# Side-chain requirements of a minibinder against a Parvularcula MarR regulator

A surface that mixes opposite charges with nonpolar side chains asks a binder to cover greasy patches without stranding polar groups away from water. The target here, a DNA-binding MarR family transcriptional regulator from Parvularcula, posed this problem to an 88-residue minibinder: one part of the site interspersed arginines with tyrosines and small residues, and the other was an acidic helix. All structures and binding outcomes described below were computational predictions, not measurements.

Target sequence: MEVDGKERQAQGVAQILTQLSRQVLEKREVDDLHAVQWSALRYFQRAGRRASTVMGLSRYLGNTTGSASRTAKSLLDRGLIRGEPARHDGRSVLFSLTKAGQAALQRDPLLDVVAALSVLESDELALLGDLLDKVQVAMTEARNGAV

Starting binder sequence: MSEFIRIFTKKDPNFYDDAYDYLKEMAKENPEHAEYLEELAEIFKNNKDDAGGRFMLRSVFIELLEEIGEDNEELAEEIKEKLIELAQ

The predicted pose of the binder on its target:
Amino acid sequence: MEVDGKERQAQGVAQILTQLSRQVLEKREVDDLHAVQWSALRYFQRAGRRASTVMGLSRYLGNTTGSASRTAKSLLDRGLIRGEPARHDGRSVLFSLTKAGQAALQRDPLLDVVAALSVLESDELALLGDLLDKVQVAMTEARNGAV
Amino acid sequence: MSEFIRIFTKKDPNFYDDAYDYLKEMAKENPEHAEYLEELAEIFKNNKDDAGGRFMLRSVFIELLEEIGEDNEELAEEIKEKLIELAQ
Repeated sequence: MEVDGKERQAQGVAQILTQLSRQVLEKREVDDLHAVQWSALRYFQRAGRRASTVMGLSRYLGNTTGSASRTAKSLLDRGLIRGEPARHDGRSVLFSLTKAGQAALQRDPLLDVVAALSVLESDELALLGDLLDKVQVAMTEARNGAV
Repeated sequence: MSEFIRIFTKKDPNFYDDAYDYLKEMAKENPEHAEYLEELAEIFKNNKDDAGGRFMLRSVFIELLEEIGEDNEELAEEIKEKLIELAQ
């Protein structure tokens, strides 16, 4: 009985998370960026200089370096990031946001999610974040353990 | 790797403060990697109290540690093991 009820609750929560993702994070406007391009801008905003590489982006996105490279090139072509050679190894490119990239992040669709989350009290938001982090780690471990 | 990923779900601020102090000291001891080690230390300092920051911490930490390991594999492994120890 308790196990059945907990499983039902987990199924309902999983459905809510899926619907939220579709409603907010995957919505696209004319001239807006795709979700993966937004994720790349957020990465380059926060990662720090030395981690702002195609390899670092690939690890963050969970995709191949080829896919991450194409995403970075798209942002370069749009003038939202710029690249410079890494001084230490000479072969890597270090990316950074341009003024246009920083301005684009002011219109990040994630901000709608941030606003919706403000209905929570500070302790509720902190708990939600910790619980979601715990679930994410469990999902990552399940994929690795299945190998 | 699973054990390693779990250190970033630790909520105890003492772990993040201890990790910060350790990495700052390692930067002084390893000037050739100091820029990377300082950046790692700041990540622990700045992200200890929210899940979004801890998510970024995992990704950025792995990238910076990989960069150190390309030059000095032993140092990268030493740091990894020490951080696992501090998280216990």

Each variant was made from, and compared with, the best design so far, termed the baseline.

## Helix 4 and the target's tyrosines and arginines

The substitution M56F replaced a methionine in binder helix 4 that lay against target Y43, R46 and Y60. Predicted affinity was higher, and the variant became the baseline. F56 kept those neighbours and added target A47, suggesting that a rigid aromatic ring fitted this tyrosine-lined patch better than a flexible chain.

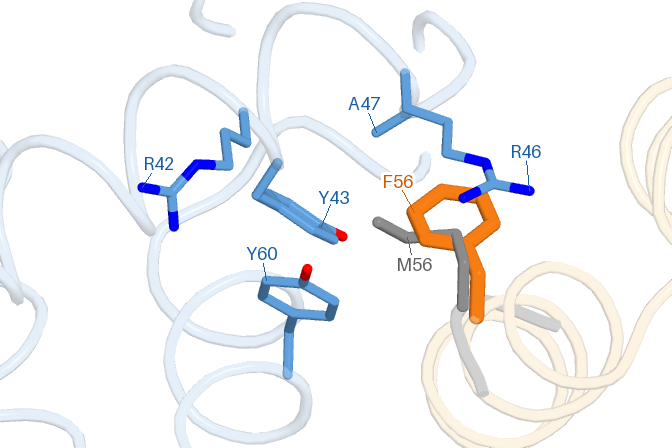
M56F beside target R42, Y43, R46, A47 and Y60, with the old side chain in gray, the new one in orange and target residues in blue. Each close-up shows one of several predicted models, with close polar atoms joined by dashes; a bond that most other predictions lack is treated as absent in the text.

Further along the helix, E63Y altered a glutamate that touched target M55 and G56 and formed a salt bridge with R59. This was expected to enhance affinity greatly and was carried forward. Y63 rested against target A51, M55, G56 and R59 and hydrogen-bonded to T53. Broader coverage of this surface probably outweighed the lost charge pair.

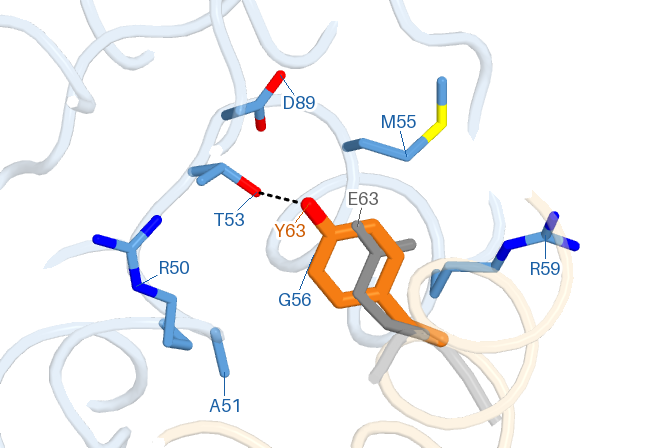
E63Y with target R50, A51, T53, M55, G56, R59 and D89.

F55H made the ring that contacted target Y60 and Q136 smaller and more polar. Predicted affinity hardly moved, so the baseline stood. H55 retained both partners and hydrogen-bonded to the Y60 backbone, perhaps offsetting its reduced nonpolar surface.

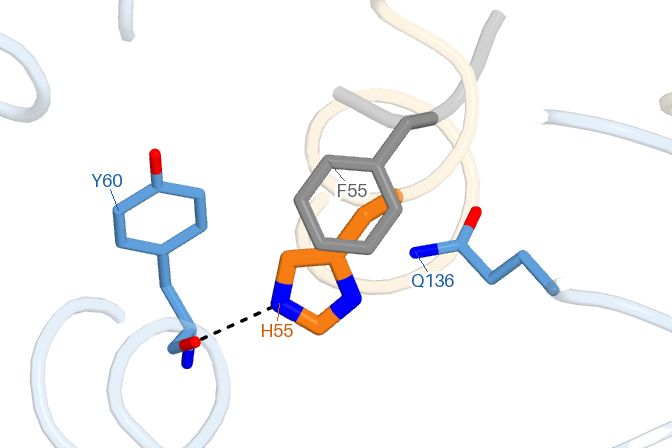
F55H with target Y60 and Q136.

Binder G52, which only grazed target R46, received an acidic side chain in G52D. The variant was expected to bind about as well as the baseline and was not kept. D52 formed a salt bridge with R46, but the cost of drawing both charges out of water may have cancelled the benefit.

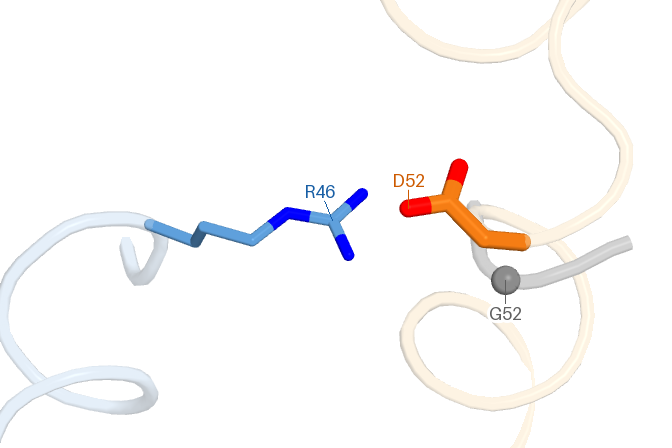
G52D with target R46.

## Helices 1 and 3 alongside helix 4

I43H/F55H/F61A combined the change at F55, still against target Y60 and Q136, with substitutions at I43 in helix 3 and F61 in helix 4, neither of which had a lasting target contact. Predicted affinity was higher, and all three entered the baseline. H43 lay against target A47 and hydrogen-bonded to its backbone, H55 touched Q136 but not Y60, and A61 remained off the interface. The new backbone bond offered a plausible explanation, although the gain could not be assigned to any single substitution.

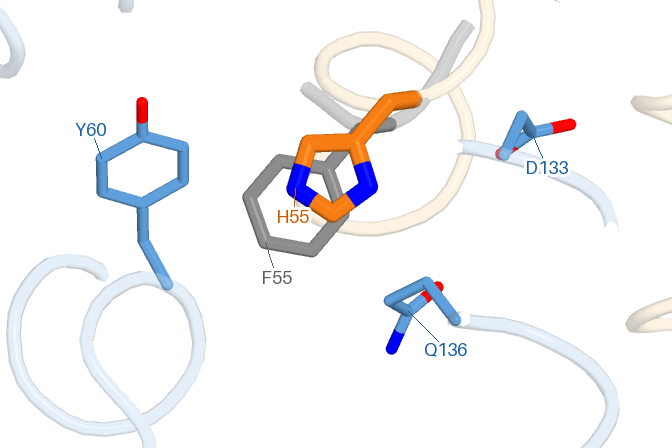
F55H, from I43H/F55H/F61A, with target Y60, D133 and Q136.

In helix 1, R6K shortened a basic side chain that was paired with target E141. No appreciable change in affinity was predicted, and R6 stayed. Lysine made the same salt bridge, so either cation seemed adequate.

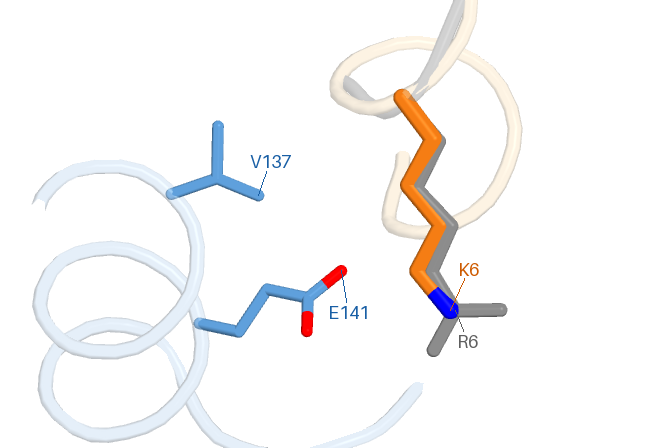
R6K with target V137 and E141.

E39Y replaced a helix 3 glutamate that lay along target G48, R49 and R50 and hydrogen-bonded to the backbone of target R49, R50 and A51. Predicted affinity was much lower, and the variant was discarded. Y39 still touched this stretch but exchanged those bonds for one to the target A47 backbone, while binder H43 lost its own bond there and binder E35 lost its bridge to target R49. A carboxylate can accept hydrogen bonds from successive amides at the start of a helix, an arrangement that a bulky phenol probably could not reproduce.

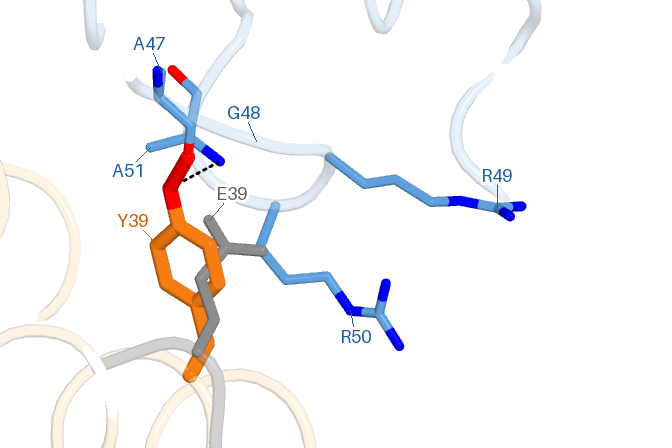
E39Y with target A47, G48, R49, R50 and A51.

Back in helix 4, S59E placed a charge where serine had touched target Y60. This left predicted affinity about level and the baseline unchanged. E59 also rested on Y60 but formed no salt bridge, so its charge apparently added little.

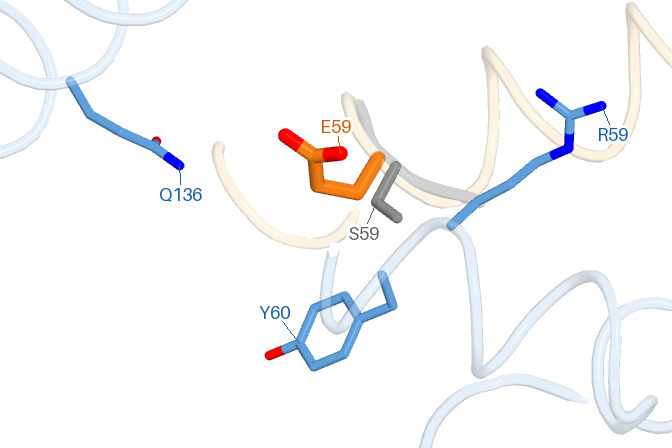
S59E with target R59, Y60 and Q136.

E66Y put an aromatic ring in place of a helix 4 glutamate paired with target R59. It was expected neither to enhance nor to reduce affinity, and was set aside. Y66 lay against target M55 and R59, in what appeared to be an even trade of charge pairing for packing.

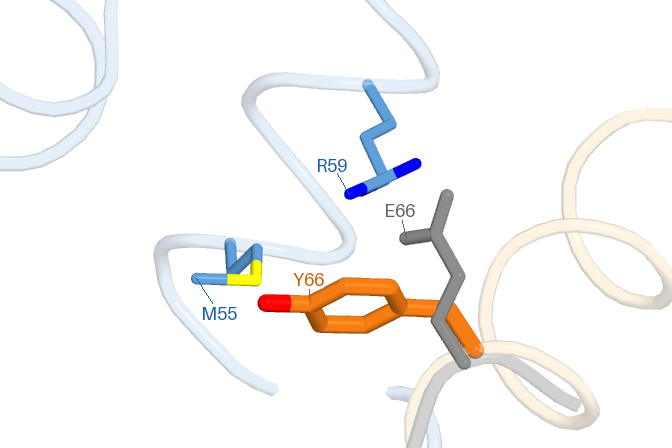
E66Y with target M55 and R59.

R6Y likewise introduced tyrosine, here at the arginine bridged to target E141. Predicted affinity was similar, and arginine was retained. Y6 contacted target V137 and E141, which suggested that the salt bridge was replaceable.

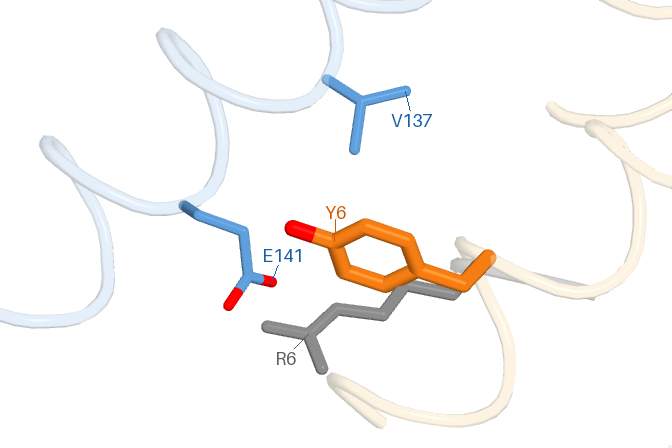
R6Y with target V137 and E141.

## The target surface from R46 to Y60

E35W/H43L/Y63F changed residues in both helix 3 and helix 4. Binder E35 had bridged to target R49 and R50, H43 had bonded to the target A47 backbone, and Y63 had bonded to target T53 while covering M55 and its neighbours. The combination was expected to reduce affinity sharply and was dropped.

W35 contacted target R50, H88 and L94 and bonded to R50 through its own backbone, but the salt bridges at this position were gone. L43 made no steady contact, and F63 kept its packing without the T53 bond. The accumulated loss of polar contacts, or the bulk of tryptophan, may have been responsible; this variant alone could not separate the causes.

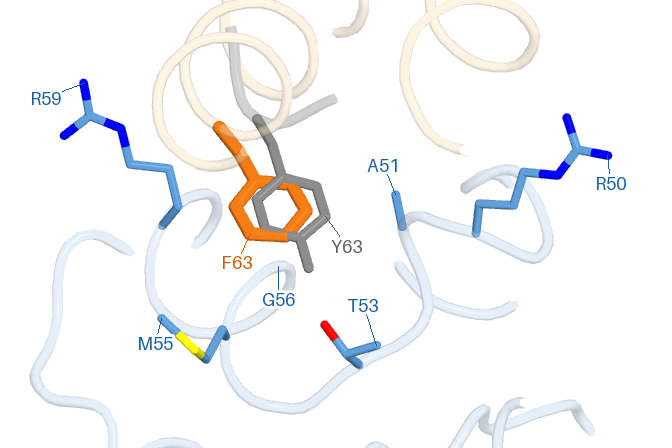
Y63F, from E35W/H43L/Y63F, with target R50, A51, T53, M55, G56 and R59.

S59L exchanged the serine beside target Y60 for a larger, nonpolar residue. With predicted affinity essentially unchanged, the baseline remained. Leucine, like glutamate, simply touched Y60, pointing to a tolerant position.

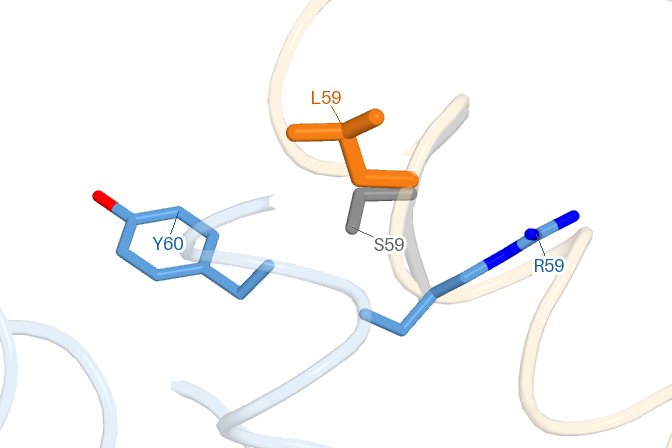
S59L with target R59 and Y60.

In I62D, an acid replaced the helix 4 isoleucine that leaned on target R59. Predicted affinity stayed near that of the baseline, which was retained. D62 kept the contact and added a salt bridge, whose value was perhaps offset by desolvation or by aspartate's low helix propensity.

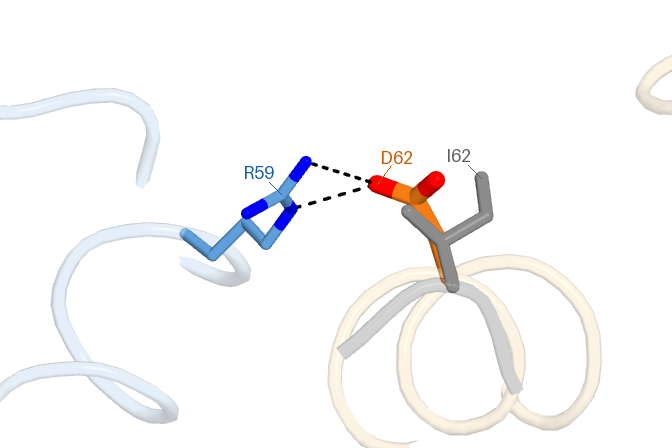
I62D with target R59.

I62E placed the longer acid at the same contact with target R59. This too was predicted to be neutral and was not adopted. E62 had no persistent target partner, implying that contact from this position contributed little.

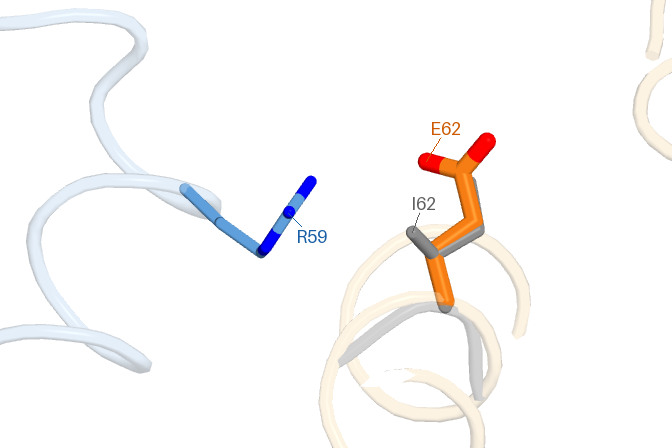
I62E with target R59.

Y63F alone removed the hydroxyl from the ring that covered target A51, M55 and G56 and bonded to T53. Little change in affinity was expected, and tyrosine stayed. F63 preserved the packing without the hydrogen bond, so the ring probably accounted for the benefit of E63Y. The penalty for E35W/H43L/Y63F therefore more likely involved its other substitutions.

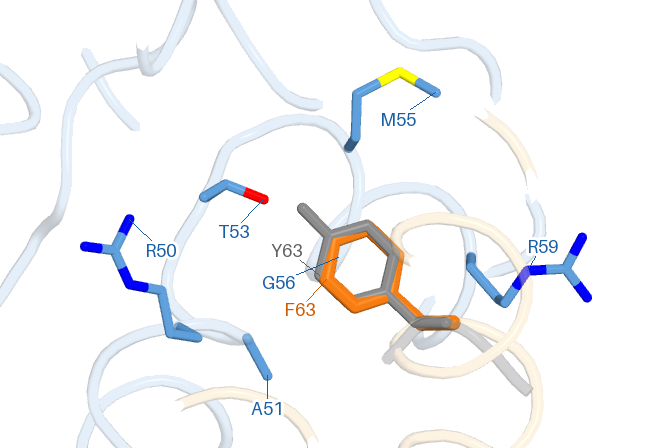
Y63F with target R50, A51, T53, M55, G56 and R59.

E25K/N47V/H55N altered a helix 2 glutamate with no steady target contact, a loop asparagine hydrogen-bonded to target R46, and the histidine against target Q136. Predicted affinity was comparable, and none was carried forward. K25 and V47 made no lasting contacts, and N55 only brushed target D133 and Q136. Either the lost interactions were minor, or a new salt bridge from binder D50 to target R46 compensated.

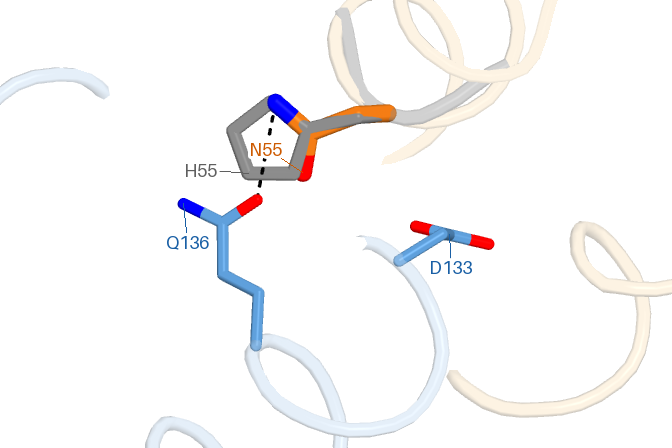
H55N, from E25K/N47V/H55N, with target D133 and Q136.

H43Q replaced the histidine that touched target A47 and bonded to its backbone. Predicted affinity held steady, leaving H43 in the baseline. Q43 bonded to the backbone of target R46 instead, suggesting that either polar side chain could engage this stretch of main chain.

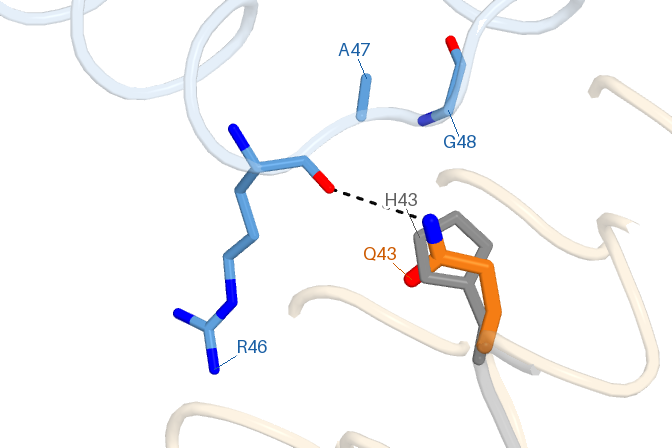
H43Q with target R46, A47 and G48.

## The interface as a whole

The best design carried I43H/F55H/M56F/F61A/E63Y. Its predicted affinity was much higher than that of the starting binder, and its interface was modelled with confidence.

Final binder sequence: MSEFIRIFTKKDPNFYDDAYDYLKEMAKENPEHAEYLEELAEHFKNNKDDAGGRHFLRSVAIYLLEEIGEDNEELAEEIKEKLIELAQ

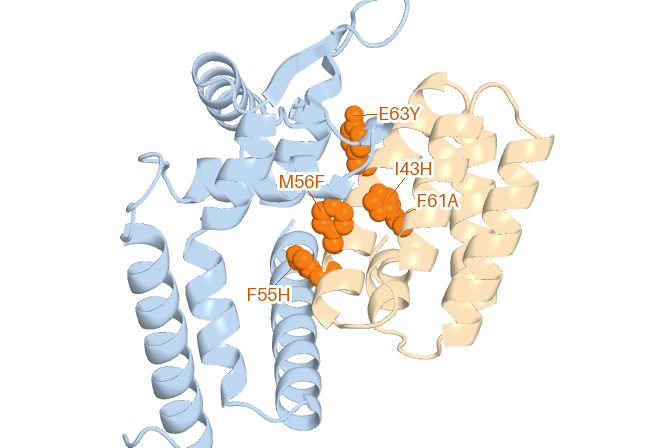
The final complex, with the target in pale blue, the binder in pale orange and side chains that differ from the start as orange spheres.

The predictions favored aromatic side chains at two positions in binder helix 4: phenylalanine at 56, against target Y43, R46, A47 and Y60, and tyrosine or phenylalanine at 63, over target A51, M55 and G56. In helix 3 they favored glutamate at 39, bonded to the backbone of target R49 to A51. With less certainty, because the evidence came largely from combined substitutions, they also supported an acid at binder position 35 and a hydrogen-bonding side chain at 43.

Binder positions 6, 55, 59, 62 and 66 tolerated varied chemistry, and extra salt bridges from 52 or 62 brought no predicted gain. The changes to avoid were a bulky ring in place of binder E39 and the joint replacement of E35, H43 and Y63 with less polar residues, both of which disrupted the polar contacts between helix 3 and target A47 to A51.